# Substitutions in a minibinder against an exonuclease domain-containing protein

The target is an exonuclease domain-containing protein from Azospirillaceae.

Target sequence: MDVEQVMGKAQIISVRLPAGSVGPAAGRWVAMDIEMTGFRPVEGRSIIEVSAVAVSPSGAGGYVREACSWRINPRCPLNPIAIGVHGVRAEELADCPDFADVAGDILAFIGSDPLVFHGAAGDVALLNQELAVAGLPPLANPVVCTEKLARRRWPAERSRLPLVAERVGGTARTRHKRRRQQDGSVSVTGDYQHKSRADAEMTADIWLALGGAGGALA

Starting binder sequence: MSEEEIEKVDEMVEEIAKKLKEELEKIETPDSKPVRLEIFAEEDSNGNVLLKVRFSANGRLKAEYTINLTESNLSVDEIVKFLVKAGVRLGSRL

A model of the two together, with the target as the first chain:
Amino acid sequence: MDVEQVMGKAQIISVRLPAGSVGPAAGRWVAMDIEMTGFRPVEGRSIIEVSAVAVSPSGAGGYVREACSWRINPRCPLNPIAIGVHGVRAEELADCPDFADVAGDILAFIGSDPLVFHGAAGDVALLNQELAVAGLPPLANPVVCTEKLARRRWPAERSRLPLVAERVGGTARTRHKRRRQQDGSVSVTGDYQHKSRADAEMTADIWLALGGAGGALA
Amino acid sequence: MSEEEIEKVDEMVEEIAKKLKEELEKIETPDSKPVRLEIFAEEDSNGNVLLKVRFSANGRLKAEYTINLTESNLSVDEIVKFLVKAGVRLGSRL
């Protein structure tokens, strides 16, 4: 098969999850990316999608990734140019919660662990603005910017996310694209439904390559 | 991917689902909240096998967890242990 596909059979189980807490995994950090309306924030709102990829040591000499994505109704217009970039149309967001509705889930997922962004200053500022609108404090997590690390590591090269990810030998990460096959089935190319998810995965690849196990930058 | 490789992935996904259910049931409390889990594998464009676990509560997708089985080199038991921790973390937020 030359295209990505769901392999085999899905398993569906019903469980009940306890209300207790689990302490953070040692060495856990969270790569993040966001997508925006493409306009300046309207009453502090601009975010339409957040993806977070938590990476922790597996205890077996490797790493395990855990990822979550949230789509958010910003309650304001989307810039058509931004739609061309991220592929998310307004009708896809109509039934999505507001940022305030998911902020608790996002904060619980990231905990107090270090956050990793490619181009951290802009994304953190927008997240903090949305948190403020939701009545919540700004992020206090340590923040690593892989774009800044890439500029330091390769000062003569461009530091755009997919270029840096390829440079470090990371897995190609692309948004899913749907294609109808001759037999009527639908094939999917690319790894992820969400652009921010693919971008967060690439960000994690970069950080792992540049120092995730023992990174020196604060 | 060959039919044999798909069958091995199916067996692994089924084993993960069974053990995950068993482990979560061991820690269930009267205050536990119901969730539906969908567990499946997919292959990315580089041939990596990705395990996906989707948690839904009250008809809404709450979380989607991805484990890169090819790069992580984890046993089923290690994957289940990680997923139990992920489930408890989500449960504290429900």

Nothing here has been measured at the bench; all structures and effects on binding are computed predictions.

## 1. V9F

With V9F, predicted binding holds. Val9, in the binder's first helix, rests against target Met7, whereas phenylalanine finds no lasting partner. Binder Glu43 also loses its backbone hydrogen bond to target Gln5, so these contacts seem dispensable. The starting design remains the parent sequence, which only an improvement replaces.

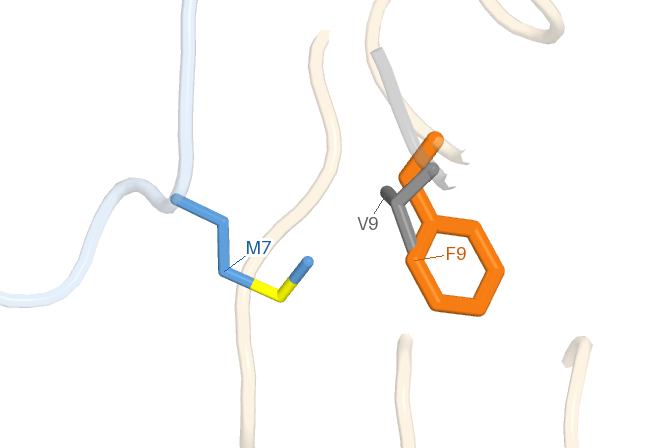
V9F beside target Met7, with the old side chain gray, the new one orange and target residues blue. In every panel, a dashed line is a polar contact in that particular model; a bond that most other predictions lack is treated as absent in the text.

## 2. I39L

The model suggests that I39L leaves affinity where it was. In the binder's first strand, leucine keeps isoleucine's backbone hydrogen bond to target Gln11 and its contact with target Ile13, as befits a similarly sized hydrophobic residue. Backbone pairing with target Gln5 and Met7 lapses at no evident cost.

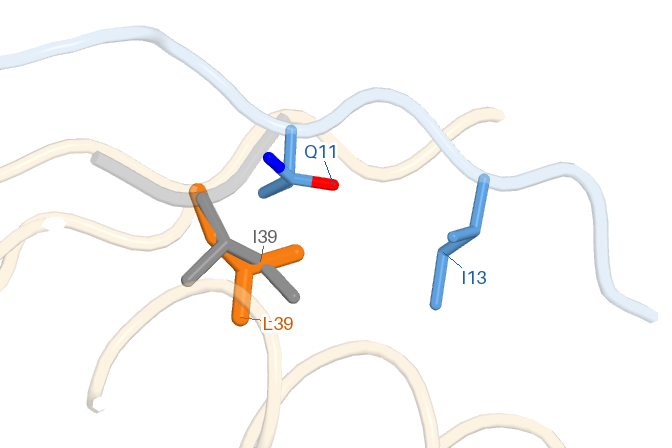
I39L with target Gln11 and Ile13.

## 3. I39W

Incorporating I39W is expected to reduce affinity. Where isoleucine lies along target Gln11 and Ile13, the tryptophan candidate cannot be placed reliably. Since leucine is tolerated, the bulky ring may be too large for this stretch of paired strands.

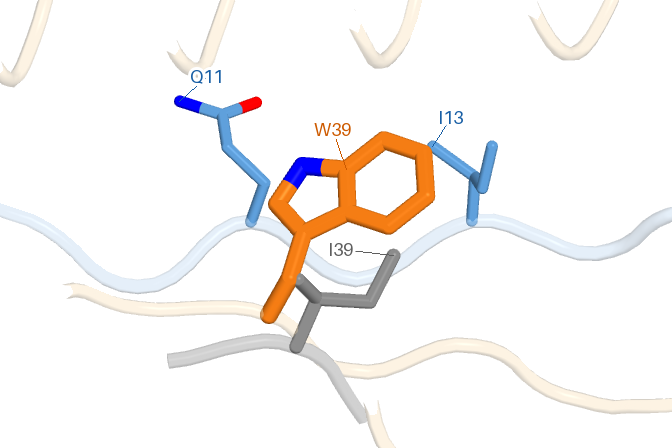
I39W with target Gln11 and Ile13.

## 4. R93K

In the R93K candidate, modelled binding is preserved. Arg93, in the binder's second helix, lies against target Asp105, Ala108 and Phe109. Lysine keeps the charge but makes no persistent contact. The binder shifts and gains contacts at target Leu17 and Ala19, which may offset the loss.

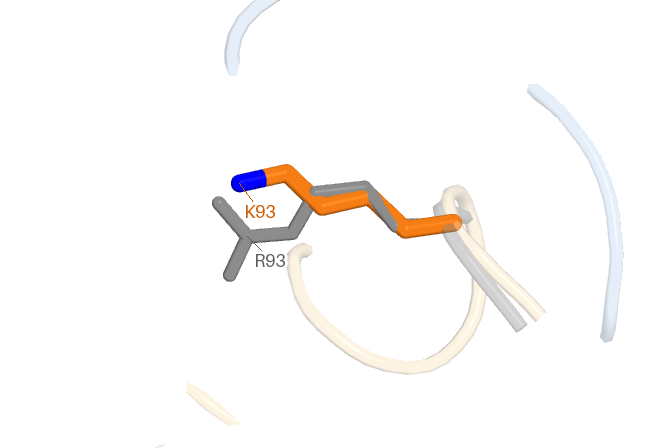
R93K, with the old binder superimposed on the new pose.

## 5. S32Y

For S32Y, the prediction is that binding worsens. Binder Ser32 sits in a loop against target Arg16 and Leu17, hydrogen bonding to the arginine through its backbone. With tyrosine, the binder's placement becomes uncertain, perhaps because this close approach needs a small residue.

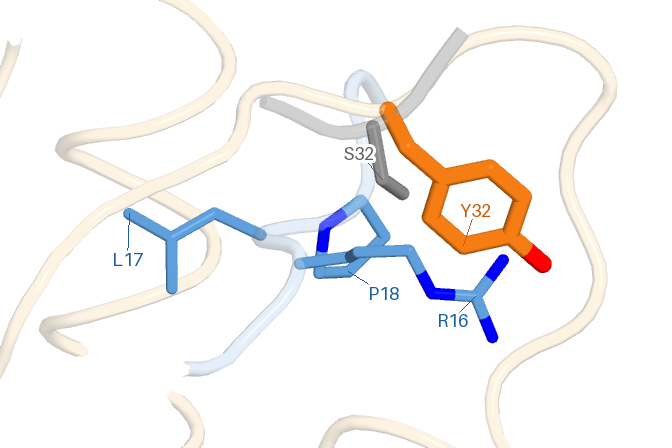
S32Y with target Arg16, Leu17 and Pro18.

## 6. E78D

According to the model, E78D leaves affinity about as before. Glu78, in the binder's second helix, only grazes target Gly59 and Ala60, and the shorter aspartate still brushes the alanine. An acid this peripheral probably contributes little at either length.

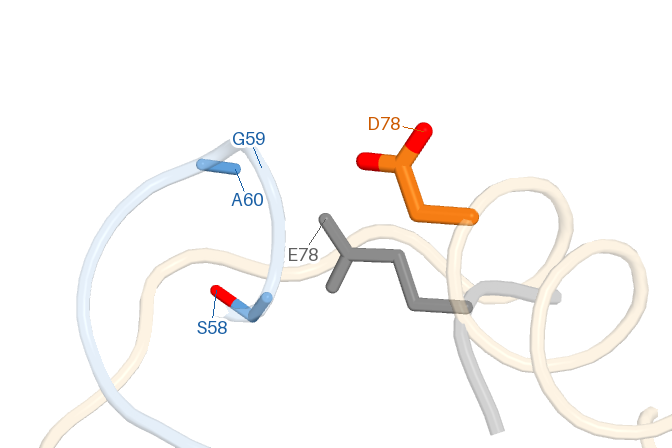
E78D with target Ser58, Gly59 and Ala60.

## 7. P30E

Introducing P30E is not expected to alter affinity. Proline and glutamate alike make only glancing contact with target Arg16 from this binder loop. The new acid forms no salt bridge, a reminder that nearby opposite charges do not necessarily pair.

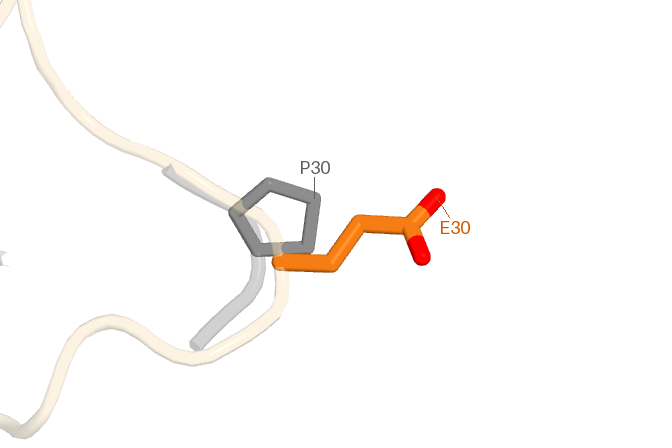
The P30E substitution in the binder.

## 8. E28D

The E28D candidate retains its predicted binding. In the same binder loop, Glu28 leans on target Arg16 and forms a salt bridge with it, and aspartate does both. A shorter side chain appears acceptable when the charge is kept.

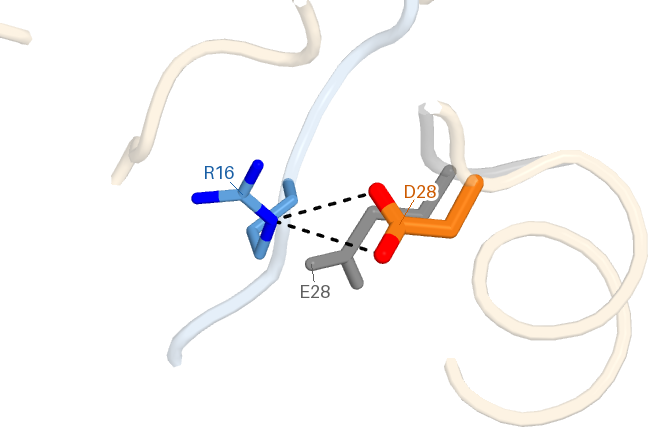
E28D with target Arg16.

## 9. L37H

With L37H, computed binding worsens. Leu37, in the binder's first strand, meets target Ile13 through both backbone pairing and side-chain packing. The histidine candidate has no dependable docking arrangement, but a polar ring is plausibly a poor partner for that hydrophobic surface.

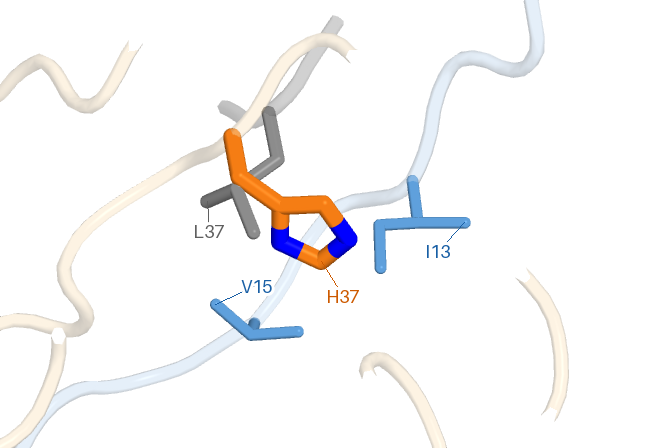
L37H overlaid on the earlier design's pose, with target Ile13 and Val15.

## 10. E28F

The model puts affinity lower after E28F. Phenylalanine cannot reproduce the salt bridge from binder Glu28 to target Arg16, and how this candidate docks is unclear. Given that aspartate is tolerated, lost charge, added bulk or both could be responsible.

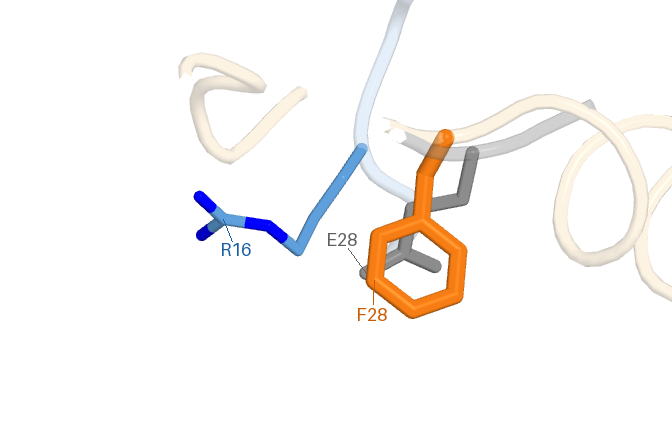
E28F overlaid on the earlier design's pose, with target Arg16.

## 11. I67R

Incorporating I67R is predicted to make little difference to affinity. Ile67, in the binder's third strand, touches target Val64, while arginine settles on nothing. The binder moves, losing the salt bridge to target Arg16 but gaining possibly compensating contacts with target Pro18 and Ala19.

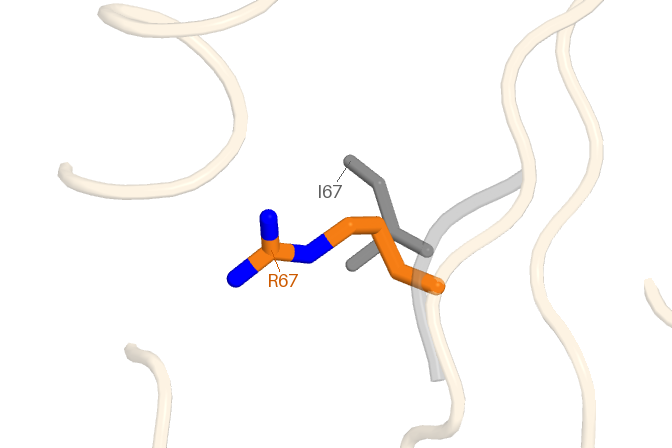
I67R, with the old binder superimposed on the new pose.

## 12. E71S

In the E71S candidate, computed binding is maintained. Binder loop residue Glu71 hydrogen bonds to target Thr171; the shorter serine has no stable contact. Salt bridges to target Arg16 and Glu66 also disappear, and the contacts do not explain why these losses cost so little.

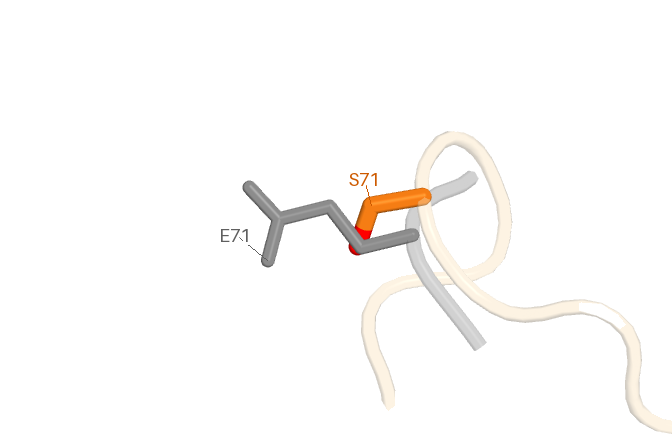
E71S, with the old binder superimposed on the new pose.

## 13. R36K

For R36K, the prediction is that binding holds. On the binder's first strand, either side chain lies against target Ile12, probably using the hydrocarbon stem that arginine and lysine share. Binder Glu38 now touches that isoleucine too.

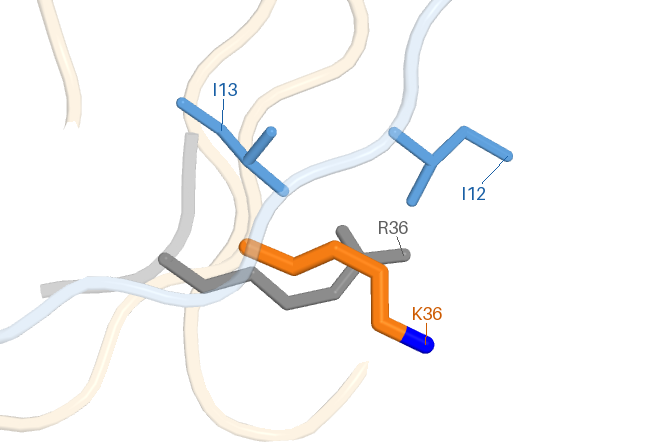
R36K with target Ile12 and Ile13.

## 14. K85I

The model suggests that K85I leaves affinity roughly unchanged. Lys85, in the binder's second helix, scarcely reaches target Val22. The isoleucine candidate cannot be positioned with confidence, so the tie deserves caution. The parent sequence is still the starting design.

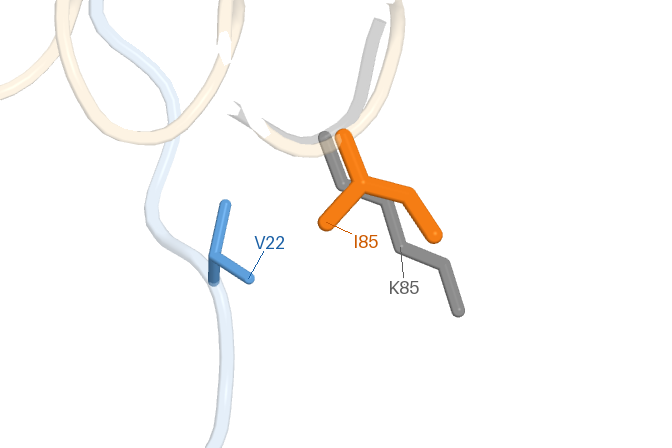
K85I with target Val22.

## 15. S72E

Introducing S72E is expected to boost affinity greatly. Ser72, in a binder loop, only skims target Tyr63, whereas the longer glutamate hydrogen bonds to that residue's backbone and rests on target Gly62. Binder Thr66 also gains backbone pairing with target Arg65. Better anchoring of this loop and the third strand may outweigh the losses, which include the salt bridge to target Arg16. This candidate becomes the parent sequence.

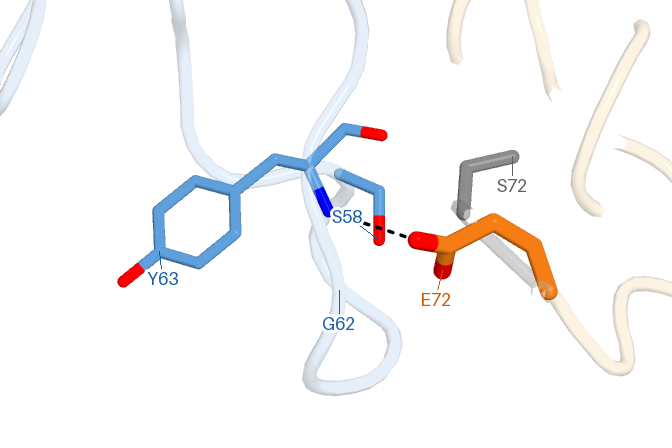
S72E with target Ser58, Gly62 and Tyr63.

## 16. E72I

In the E72I candidate, predicted binding is enhanced. Isoleucine gives up glutamate's hydrogen bond but nestles against target Ser58, Gly62 and Tyr63, and binder Glu28 regains its salt bridge to target Arg16. Since both replacements outdo serine, filling this space probably matters more than charge. Ile72 is carried into the parent sequence.

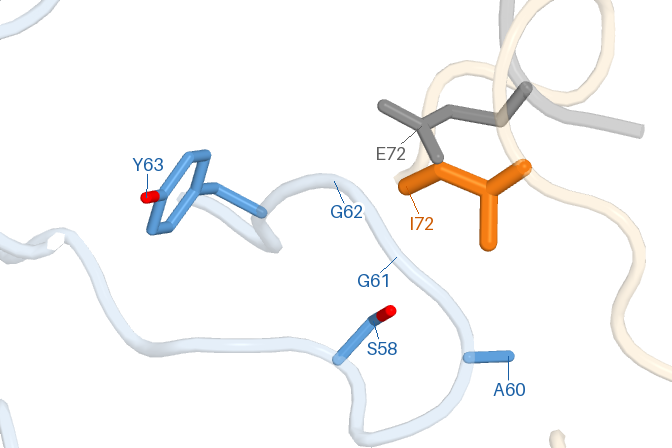
E72I with target Ser58, Ala60, Gly61, Gly62 and Tyr63.

## 17. E28A

With E28A, modelled binding worsens sharply. Alanine in this binder loop still touches target Arg16 but cannot form the salt bridge, and binder Lys62 loses its own bridge to target Asp105. Together with the aspartate and phenylalanine results, this suggests a preference for an acid. However, candidates 11, 12 and 15 keep Glu28 and lose its bridge without a net penalty, so that bond alone is an incomplete explanation. The substitution is not kept.

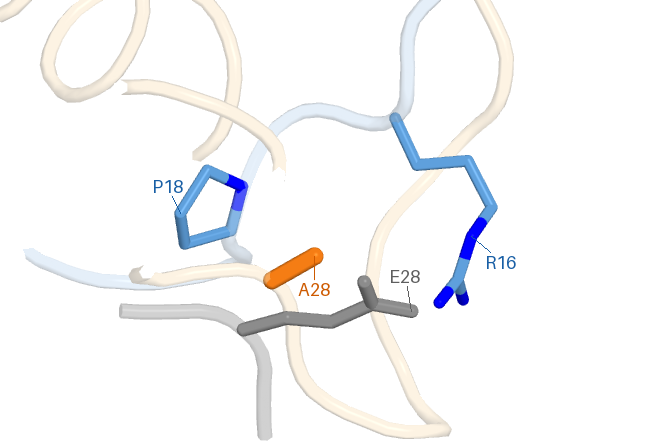
E28A with target Arg16 and Pro18.

## The final design and what the target wants

The best design is candidate 16, which differs from the start only by S72I. It is predicted to bind far better, and its interface is modelled with confidence.

Final binder sequence: MSEEEIEKVDEMVEEIAKKLKEELEKIETPDSKPVRLEIFAEEDSNGNVLLKVRFSANGRLKAEYTINLTEINLSVDEIVKFLVKAGVRLGSRL

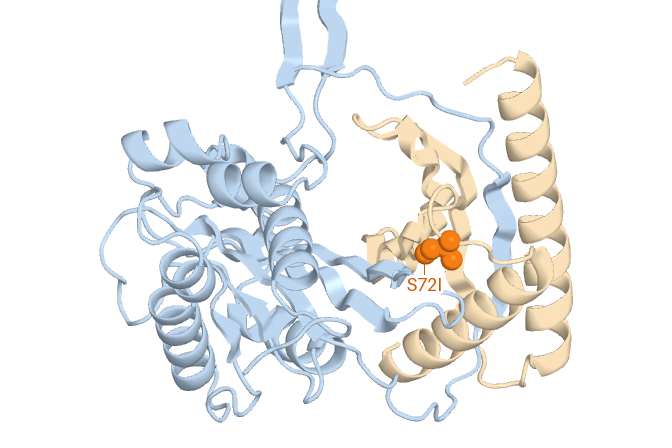
The final complex, with the target pale blue, the binder pale orange and the S72I side chain as orange spheres.

The predictions favor a binder that pairs its backbone with separate target strands. Binder Lys33, Val35, Leu37 and Ile39 run along target Gln11 to Leu17, while binder Glu64 and Thr66 pair with target Ala67 and Arg65.

Among binder side chains, they favor leucine at 37, isoleucine or leucine at 39, a small residue such as serine at 32, and an acid at 28 facing target Arg16. Position 72 benefits from a side chain large enough to meet target Gly62 and Tyr63, with isoleucine the best of those tried.

They argue against large aromatics at binder positions 28, 32 and 39, histidine at 37, and trimming the acid at 28 to alanine. The substitutions tried elsewhere leave predicted binding about the same.